Designing a minibinder for the large subunit of molybdopterin synthase

The target is the large subunit of molybdopterin synthase from Clostridiales Family XVII. Incertae Sedis. The site spans helices rich in charged residues, neighbouring loops, and strands bearing two tryptophans.

Target sequence: MKRYALVREPIRVEACLEDIQDPACGGQALFLGTVRNEFEGRPTRGLFYDAYPALAEKELARIGAELEAEFGVRNWVLVHRVGELAVGEVSVVVAVSAPHREAAFAACRAGIDRIKARVPIWKKELWADGGARWHDEPPAR

Starting binder, 65 residues: METDEEKLEGALYRFRQFNKQFENILKSAIKPGSSKEIFIELLEDYEKISGNQISEITSLIKKIL

Predicted complex (target, then binder):
Amino acid sequence: MKRYALVREPIRVEACLEDIQDPACGGQALFLGTVRNEFEGRPTRGLFYDAYPALAEKELARIGAELEAEFGVRNWVLVHRVGELAVGEVSVVVAVSAPHREAAFAACRAGIDRIKARVPIWKKELWADGGARWHDEPPAR
Amino acid sequence: METDEEKLEGALYRFRQFNKQFENILKSAIKPGSSKEIFIELLEDYEKISGNQISEITSLIKKIL
């Protein structure tokens, strides 16, 4: 299955995994971005994600098509949550399946890197003691 | 509660990030066989989004001054 979405509800990670099942694929890769309890040493209670939905969805679709063309993945799911998220909640899922593991890992890594570089989504840290601050996404490690 | 100065800082941050993201979108879309219609649509999206961002920034500066 090939699916992309911006969602306001909690991401159903198990459904994302079900969507990439394929008898022809022996390699699957899953990336989960989760909300941490701190940023630069300061405690947080969560994150707020905002986006330009129409352009963000177009770019998610384009990234999915690129993963197919460049890595030969057979199935892909790209889902990003928007709105307010609590610590431990999943903000983004990149799930892919391919005939072999090398393509699955490469496509999964490229998928999240391209989402962070191109998709018009940005985050605001929500401090545990109150207040908030918009921040750049860190570079991929 | 966000102050007008904090709102302006957020708006400036989103403006910088959107322009960086949009540059990456254009670079990714430049391929052999790409349709002109895709670029026209992308540039129309850019005009609408960046125009709204500039209006927001202008409004916040007027409130602060």

Every structure and binding outcome here comes from a model, and none is measured.

Round 1. What does Q21V/D45R do? The binder's Gln21 hydrogen-bonds to the backbone of target Val119 and Ile121, and its Asp45 forms a salt bridge with target Lys58. Predicted affinity falls. Val21 rests against target Arg118 and Pro120 without those bonds, while Arg45 puts positive charge beside Lys58. Either could be responsible.

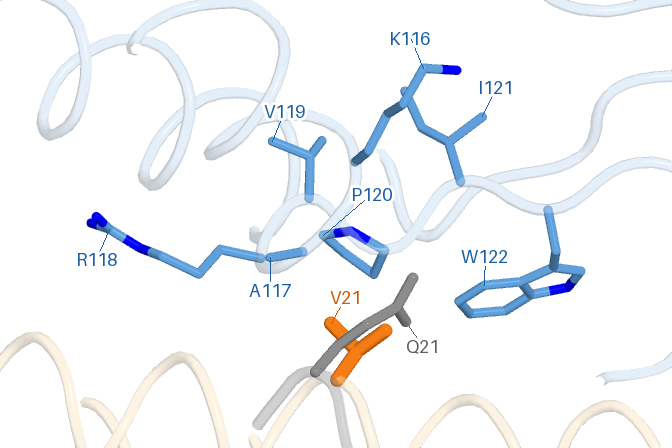
Q21V near target Val119 and Ile121, with the old side chain gray, the new one orange and target residues blue. The close-ups each come from a single predicted structure, whose polar contacts are dashed; only those that persist from model to model count as bonds in the text.

Round 2. How does E2F/Q21W fare? It replaces the same glutamine and binder Glu2, which grazes target Lys124. The pair is predicted to weaken binding greatly. The model cannot place the binder reliably, so no contacts explain the loss.

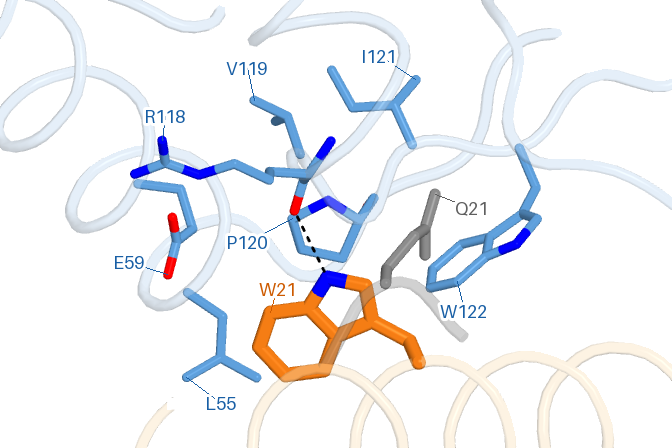
Q21W with target Leu55, Arg118 and Pro120.

Round 3. What about Y13Q/R14I/Q21W? Binder Tyr13 lies against target Trp134, His135 and Asp136, hydrogen-bonding to the backbone of the last two, while Arg14 contacts target Trp122 and Trp134. This design comes out far behind in the prediction, with no dependable structure to separate the three effects.

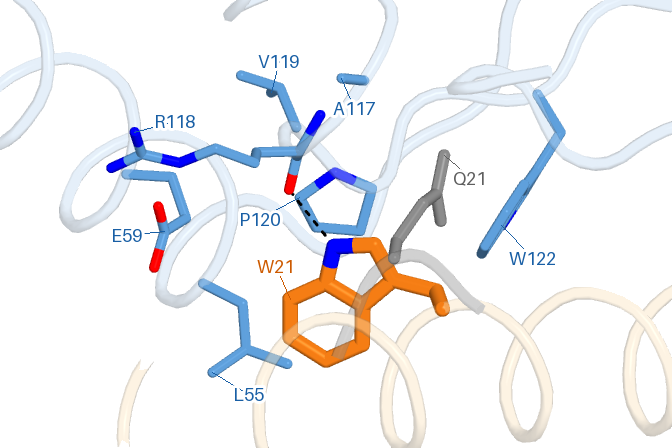
Q21W with target Ala117, Val119 and Trp122.

Round 4. What follows from Q21L/A29D? Besides Gln21, it changes binder Ala29, which just reaches target Arg62. Binding becomes much less likely, by the model. The binder's placement is uncertain, though leucine cannot supply glutamine's side-chain hydrogen bonds.

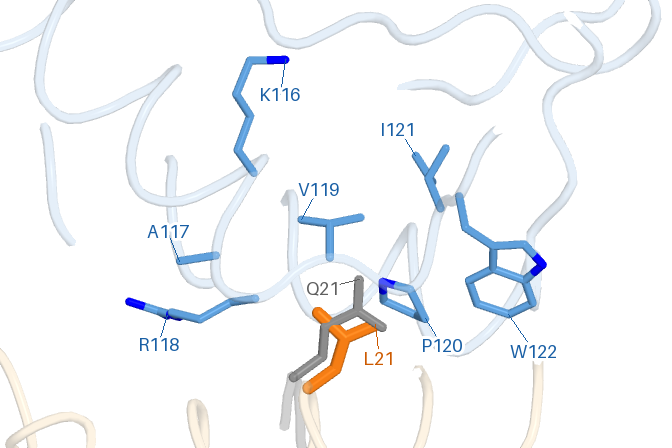
Q21L beside target Val119 and Ile121.

Round 5. How does Y13H/S28R/Q53Y compare? Along with Tyr13, it replaces binder Ser28, which hydrogen-bonds to target Arg62 and Arg118, and Gln53, which has no lasting contact. Predicted affinity falls steeply, and without a settled arrangement the cause stays open.

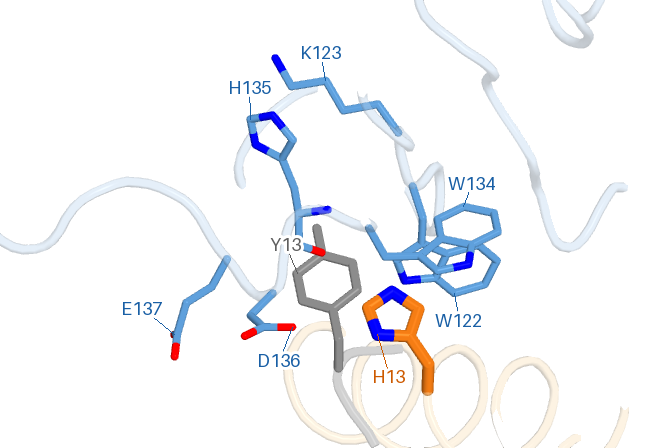
Y13H beside target Trp134, His135 and Asp136.

Round 6. What happens with Y13I/I25R? Tyr13 changes again, as does binder Ile25, which sits against target Leu55, Glu59 and Arg118. The pair is predicted to boost binding and gives the best design so far. Ile13 still touches Trp134 and Asp136, and Arg25 lies against Glu59 and bonds to Arg118's backbone, though Ser28 loses its hydrogen bonds. Binder Arg16 and Gln17 now engage target Asp136 and His135, respectively, perhaps replacing the tyrosine's polar contacts.

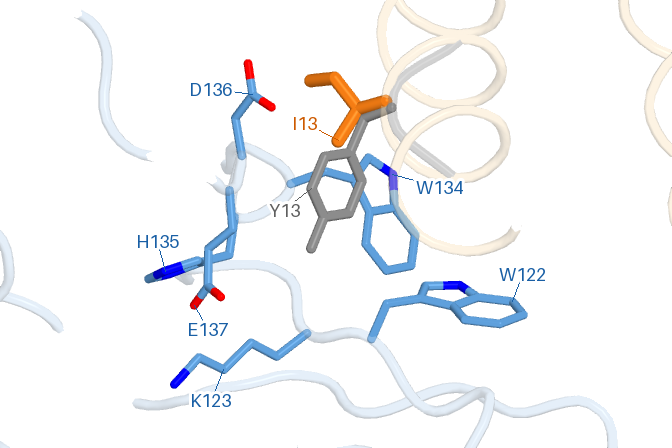
Y13I beside target Trp134 and Asp136.

Round 7. Where does Q21E/L42I lead? Gln21 here touches target Arg118 and bonds to Val119's backbone, while binder Leu42 skims target Glu59 and Arg62. The mutations are predicted to diminish binding. Ile42 only brushes Arg62, and Glu21 loses the backbone bond, probably because a carboxylate lacks the amide's hydrogen donor.

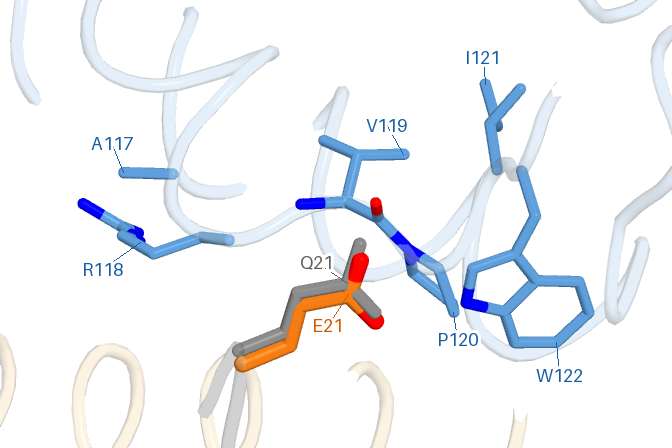
Q21E near target Arg118 and Val119.

Round 8. What is the effect of N24I/S28D? Binder Asn24 bonds to the backbone of target Ala117, and Ser28 touches target Arg118. Predicted affinity falls sharply. Isoleucine cannot make that bond, but no trustworthy complex emerges to test this explanation.

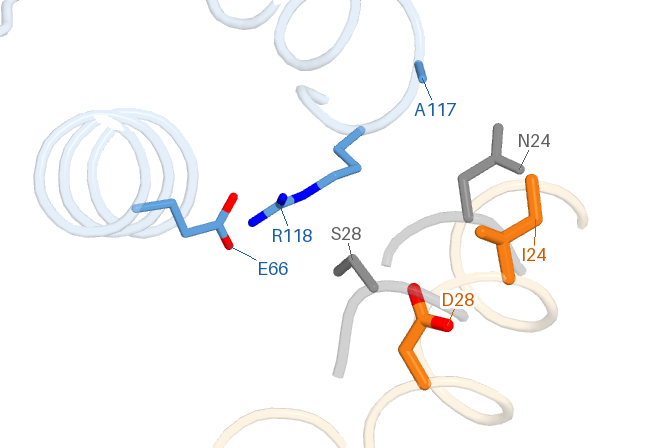
N24I/S28D with target Glu66, Ala117 and Arg118.

Round 9. How about R25M/S28A? Both old residues contact target Arg118, and Arg25 also meets Glu59. The variant comes out ahead in the prediction and is carried forward. Met25 spans target Leu55, Glu59, Arg118 and Pro120, Ala28 stays against Arg118, and Gln21 gains a hydrogen bond to target Trp122. Flexible, nonpolar methionine may fill this partly hydrophobic patch better, although alanine could contribute.

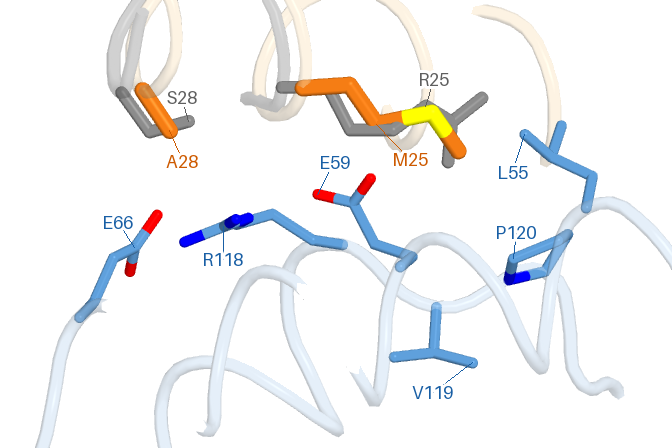
R25M/S28A among target Leu55, Glu59, Arg118 and Pro120.

Round 10. What does R14W/R16K bring? Binder Arg14 lies against target Trp122 and Trp134, while Arg16 has only a marginal contact with Asp136. The model finds this design less likely to bind. Trp14 keeps both tryptophan contacts and adds target Asp50, and Lys16 remains marginal. Losing a positive charge near Asp50 may be the cost.

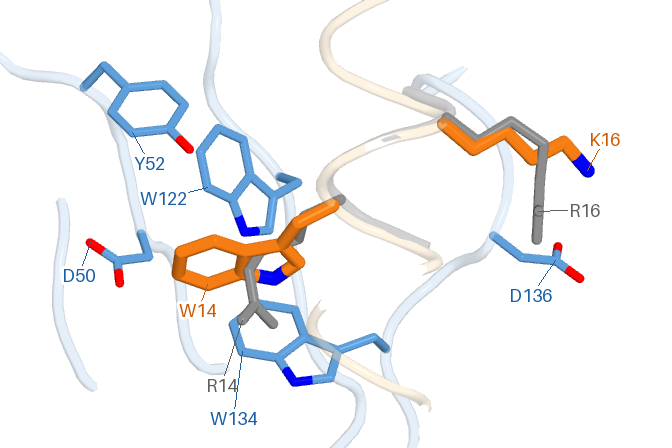
R14W/R16K with target Asp50, Trp122, Trp134 and Asp136.

Round 11. How does F18Y/M25Q turn out? Binder Phe18 touches target Leu55, Pro120 and Trp122, sharing the first two with Met25. The change is predicted to weaken binding. Gln25 bonds to the backbone of target Arg118, but both new residues lose Leu55, suggesting that this patch prefers nonpolar partners.

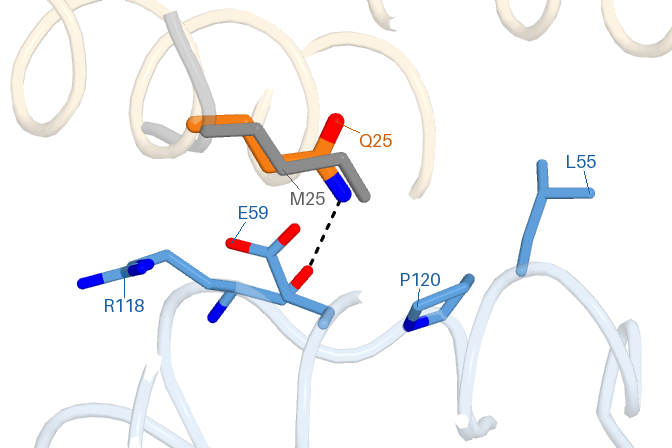
M25Q with target Leu55, Glu59, Arg118 and Pro120.

Round 12. What comes of Q17S/Q21K/A28Q? Binder Gln17 touches target Trp122 and bonds to His135's backbone, Gln21 bonds to Val119, Ile121 and Trp122, and Ala28 meets Arg118. Predicted affinity falls. Ser17 bonds to Trp122, Gln28 to target Glu66, and Lys21 to the backbone of target Lys116 and Val119. These bonds may not make up for those lost to Ile121 and His135.

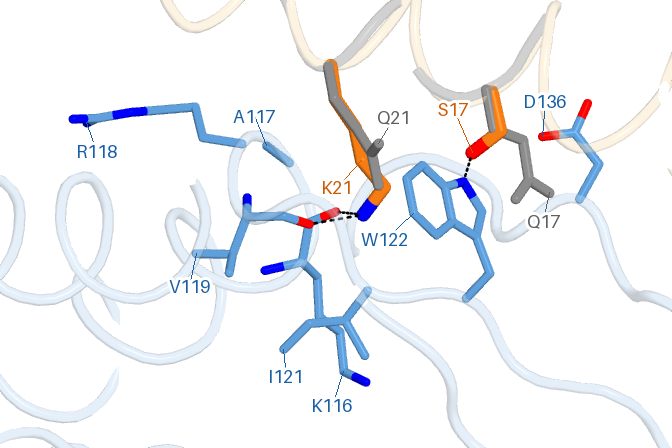
Q17S/Q21K near target Lys116, Val119 and Trp122.

Round 13. What does I30K/K48E/S55A do? None of these binder residues touches the target consistently. Predicted binding is essentially unchanged, so the best design so far stands. Glu48 gains a hydrogen bond to target Tyr52, with no evident net benefit.

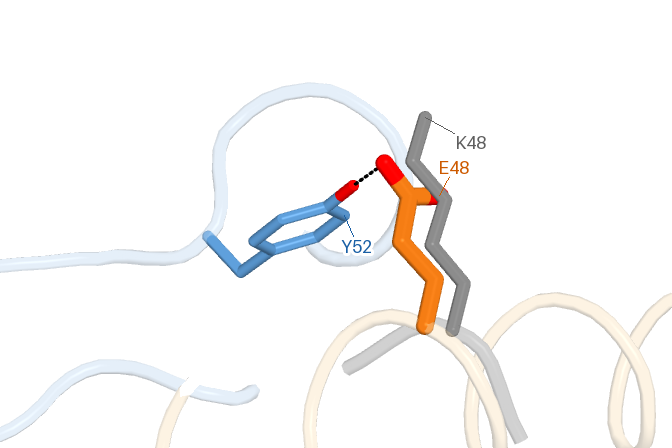
K48E beside target Tyr52.

Round 14. And I30K/N52K/Q53F? Binder Ile30 and Asn52 lack stable contacts, while Gln53 brushes target Tyr52. The trio is predicted to strengthen binding and is kept. Lys52 settles against target Tyr52 and Phe53 against Trp122, while Lys30 remains unengaged. Added packing around these aromatic rings plausibly explains the gain.

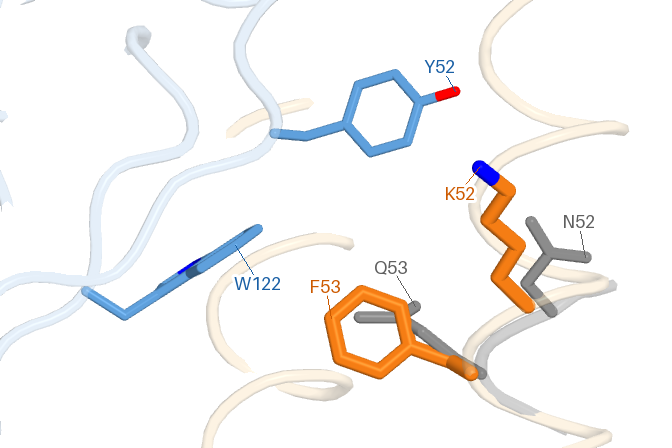
N52K/Q53F with target Tyr52 and Trp122.

Round 15. How does N24Y/M25F fare? Asn24 bonds to target Ala117's backbone, and Met25 covers the patch around Leu55 and Pro120. The design lands far behind in the prediction. Tyr24 touches Ala117 and Arg118 without the bond, Phe25 only grazes Glu59 and Arg118, and Gln21 loses its bond to Ile121. The rings may be too bulky to let the helix seat closely.

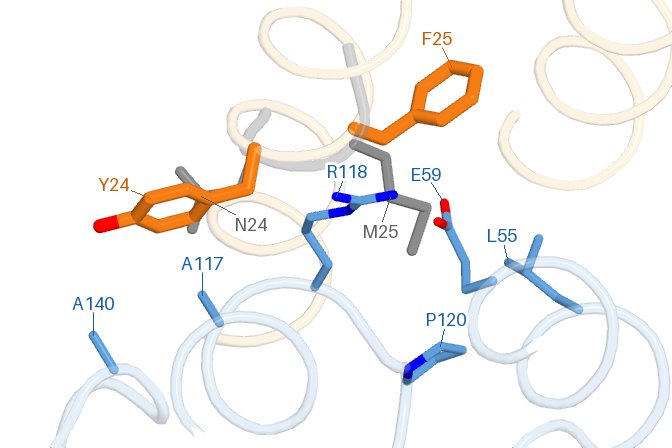
N24Y/M25F near target Leu55, Glu59, Ala117 and Arg118.

Round 16. What happens with Q17L/I38T? Gln17 contacts target Trp122 and His135, and binder Ile38 leans on target Arg62. Predicted affinity holds about level, and neither mutation is kept. Thr38 retains Arg62, while Leu17 touches target Trp122, Asp136, Glu137 and Pro138, possibly offsetting the lost backbone bond.

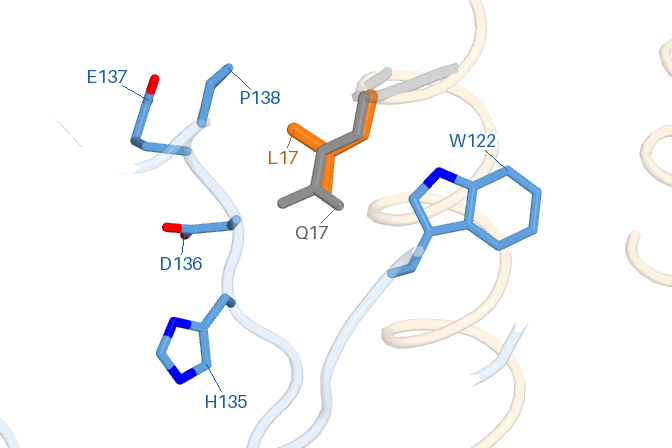
Q17L with target Trp122, Asp136, Glu137 and Pro138.

Round 17. What about G10S/A28G? Binder Gly10 scarcely reaches target Trp134, and Ala28 rests on Arg118. The pair is predicted to diminish binding greatly. Ser10 gains a hydrogen bond to Trp134, but Gly28 only skims target Glu66 and Arg118. Glycine may cost both packing and helix stability, though serine could share the blame.

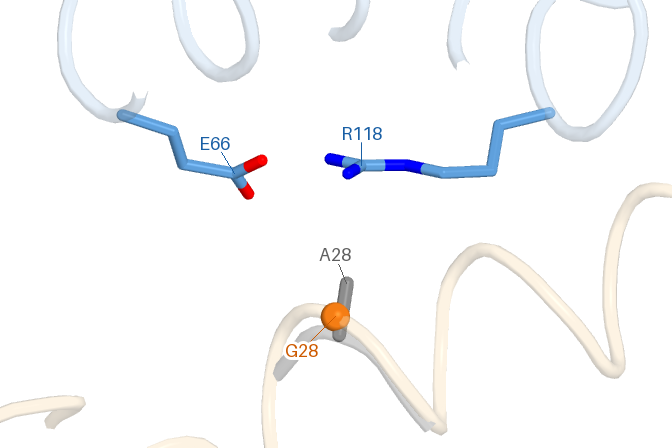
A28G near target Glu66 and Arg118.

The best design overall comes from round 14. It carries Y13I/I25M/S28A/I30K/N52K/Q53F and finishes far ahead of the start in the prediction, with a confidently modelled interface.

Final sequence: METDEEKLEGALIRFRQFNKQFENMLKAAKKPGSSKEIFIELLEDYEKISGKFISEITSLIKKIL

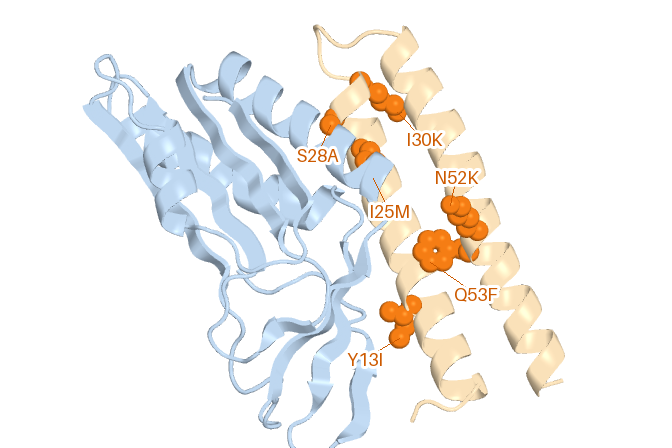
The final complex, with the target pale blue, the binder pale orange and side chains that differ from the start as orange spheres.

What does this target want from a binder? Mutations always come in groups here, so preferences at single positions are inferences. On the binder's first helix, the predictions favor the amides Gln21 and Asn24, which bond to the target backbone at Val119, Ile121 and Ala117. They favor nonpolar Phe18 and flexible Met25 over target Leu55 and Pro120, small Ala28 against Arg118, Ile13 against Trp134, and positive Arg14 beside Asp50. Position 17 appears to accept glutamine or leucine. On the second helix, the favored design sets acidic Glu41 and Asp45 against target Lys58, Ile49 and Lys52 against target Tyr52, and aromatic Phe53 against Trp122.

The predictions argue against replacing binder Gln21, placing aromatic rings at 24 and 25, making 18 and 25 more polar, putting glycine or charged residues at 28, and bringing positive charge up to target Lys58.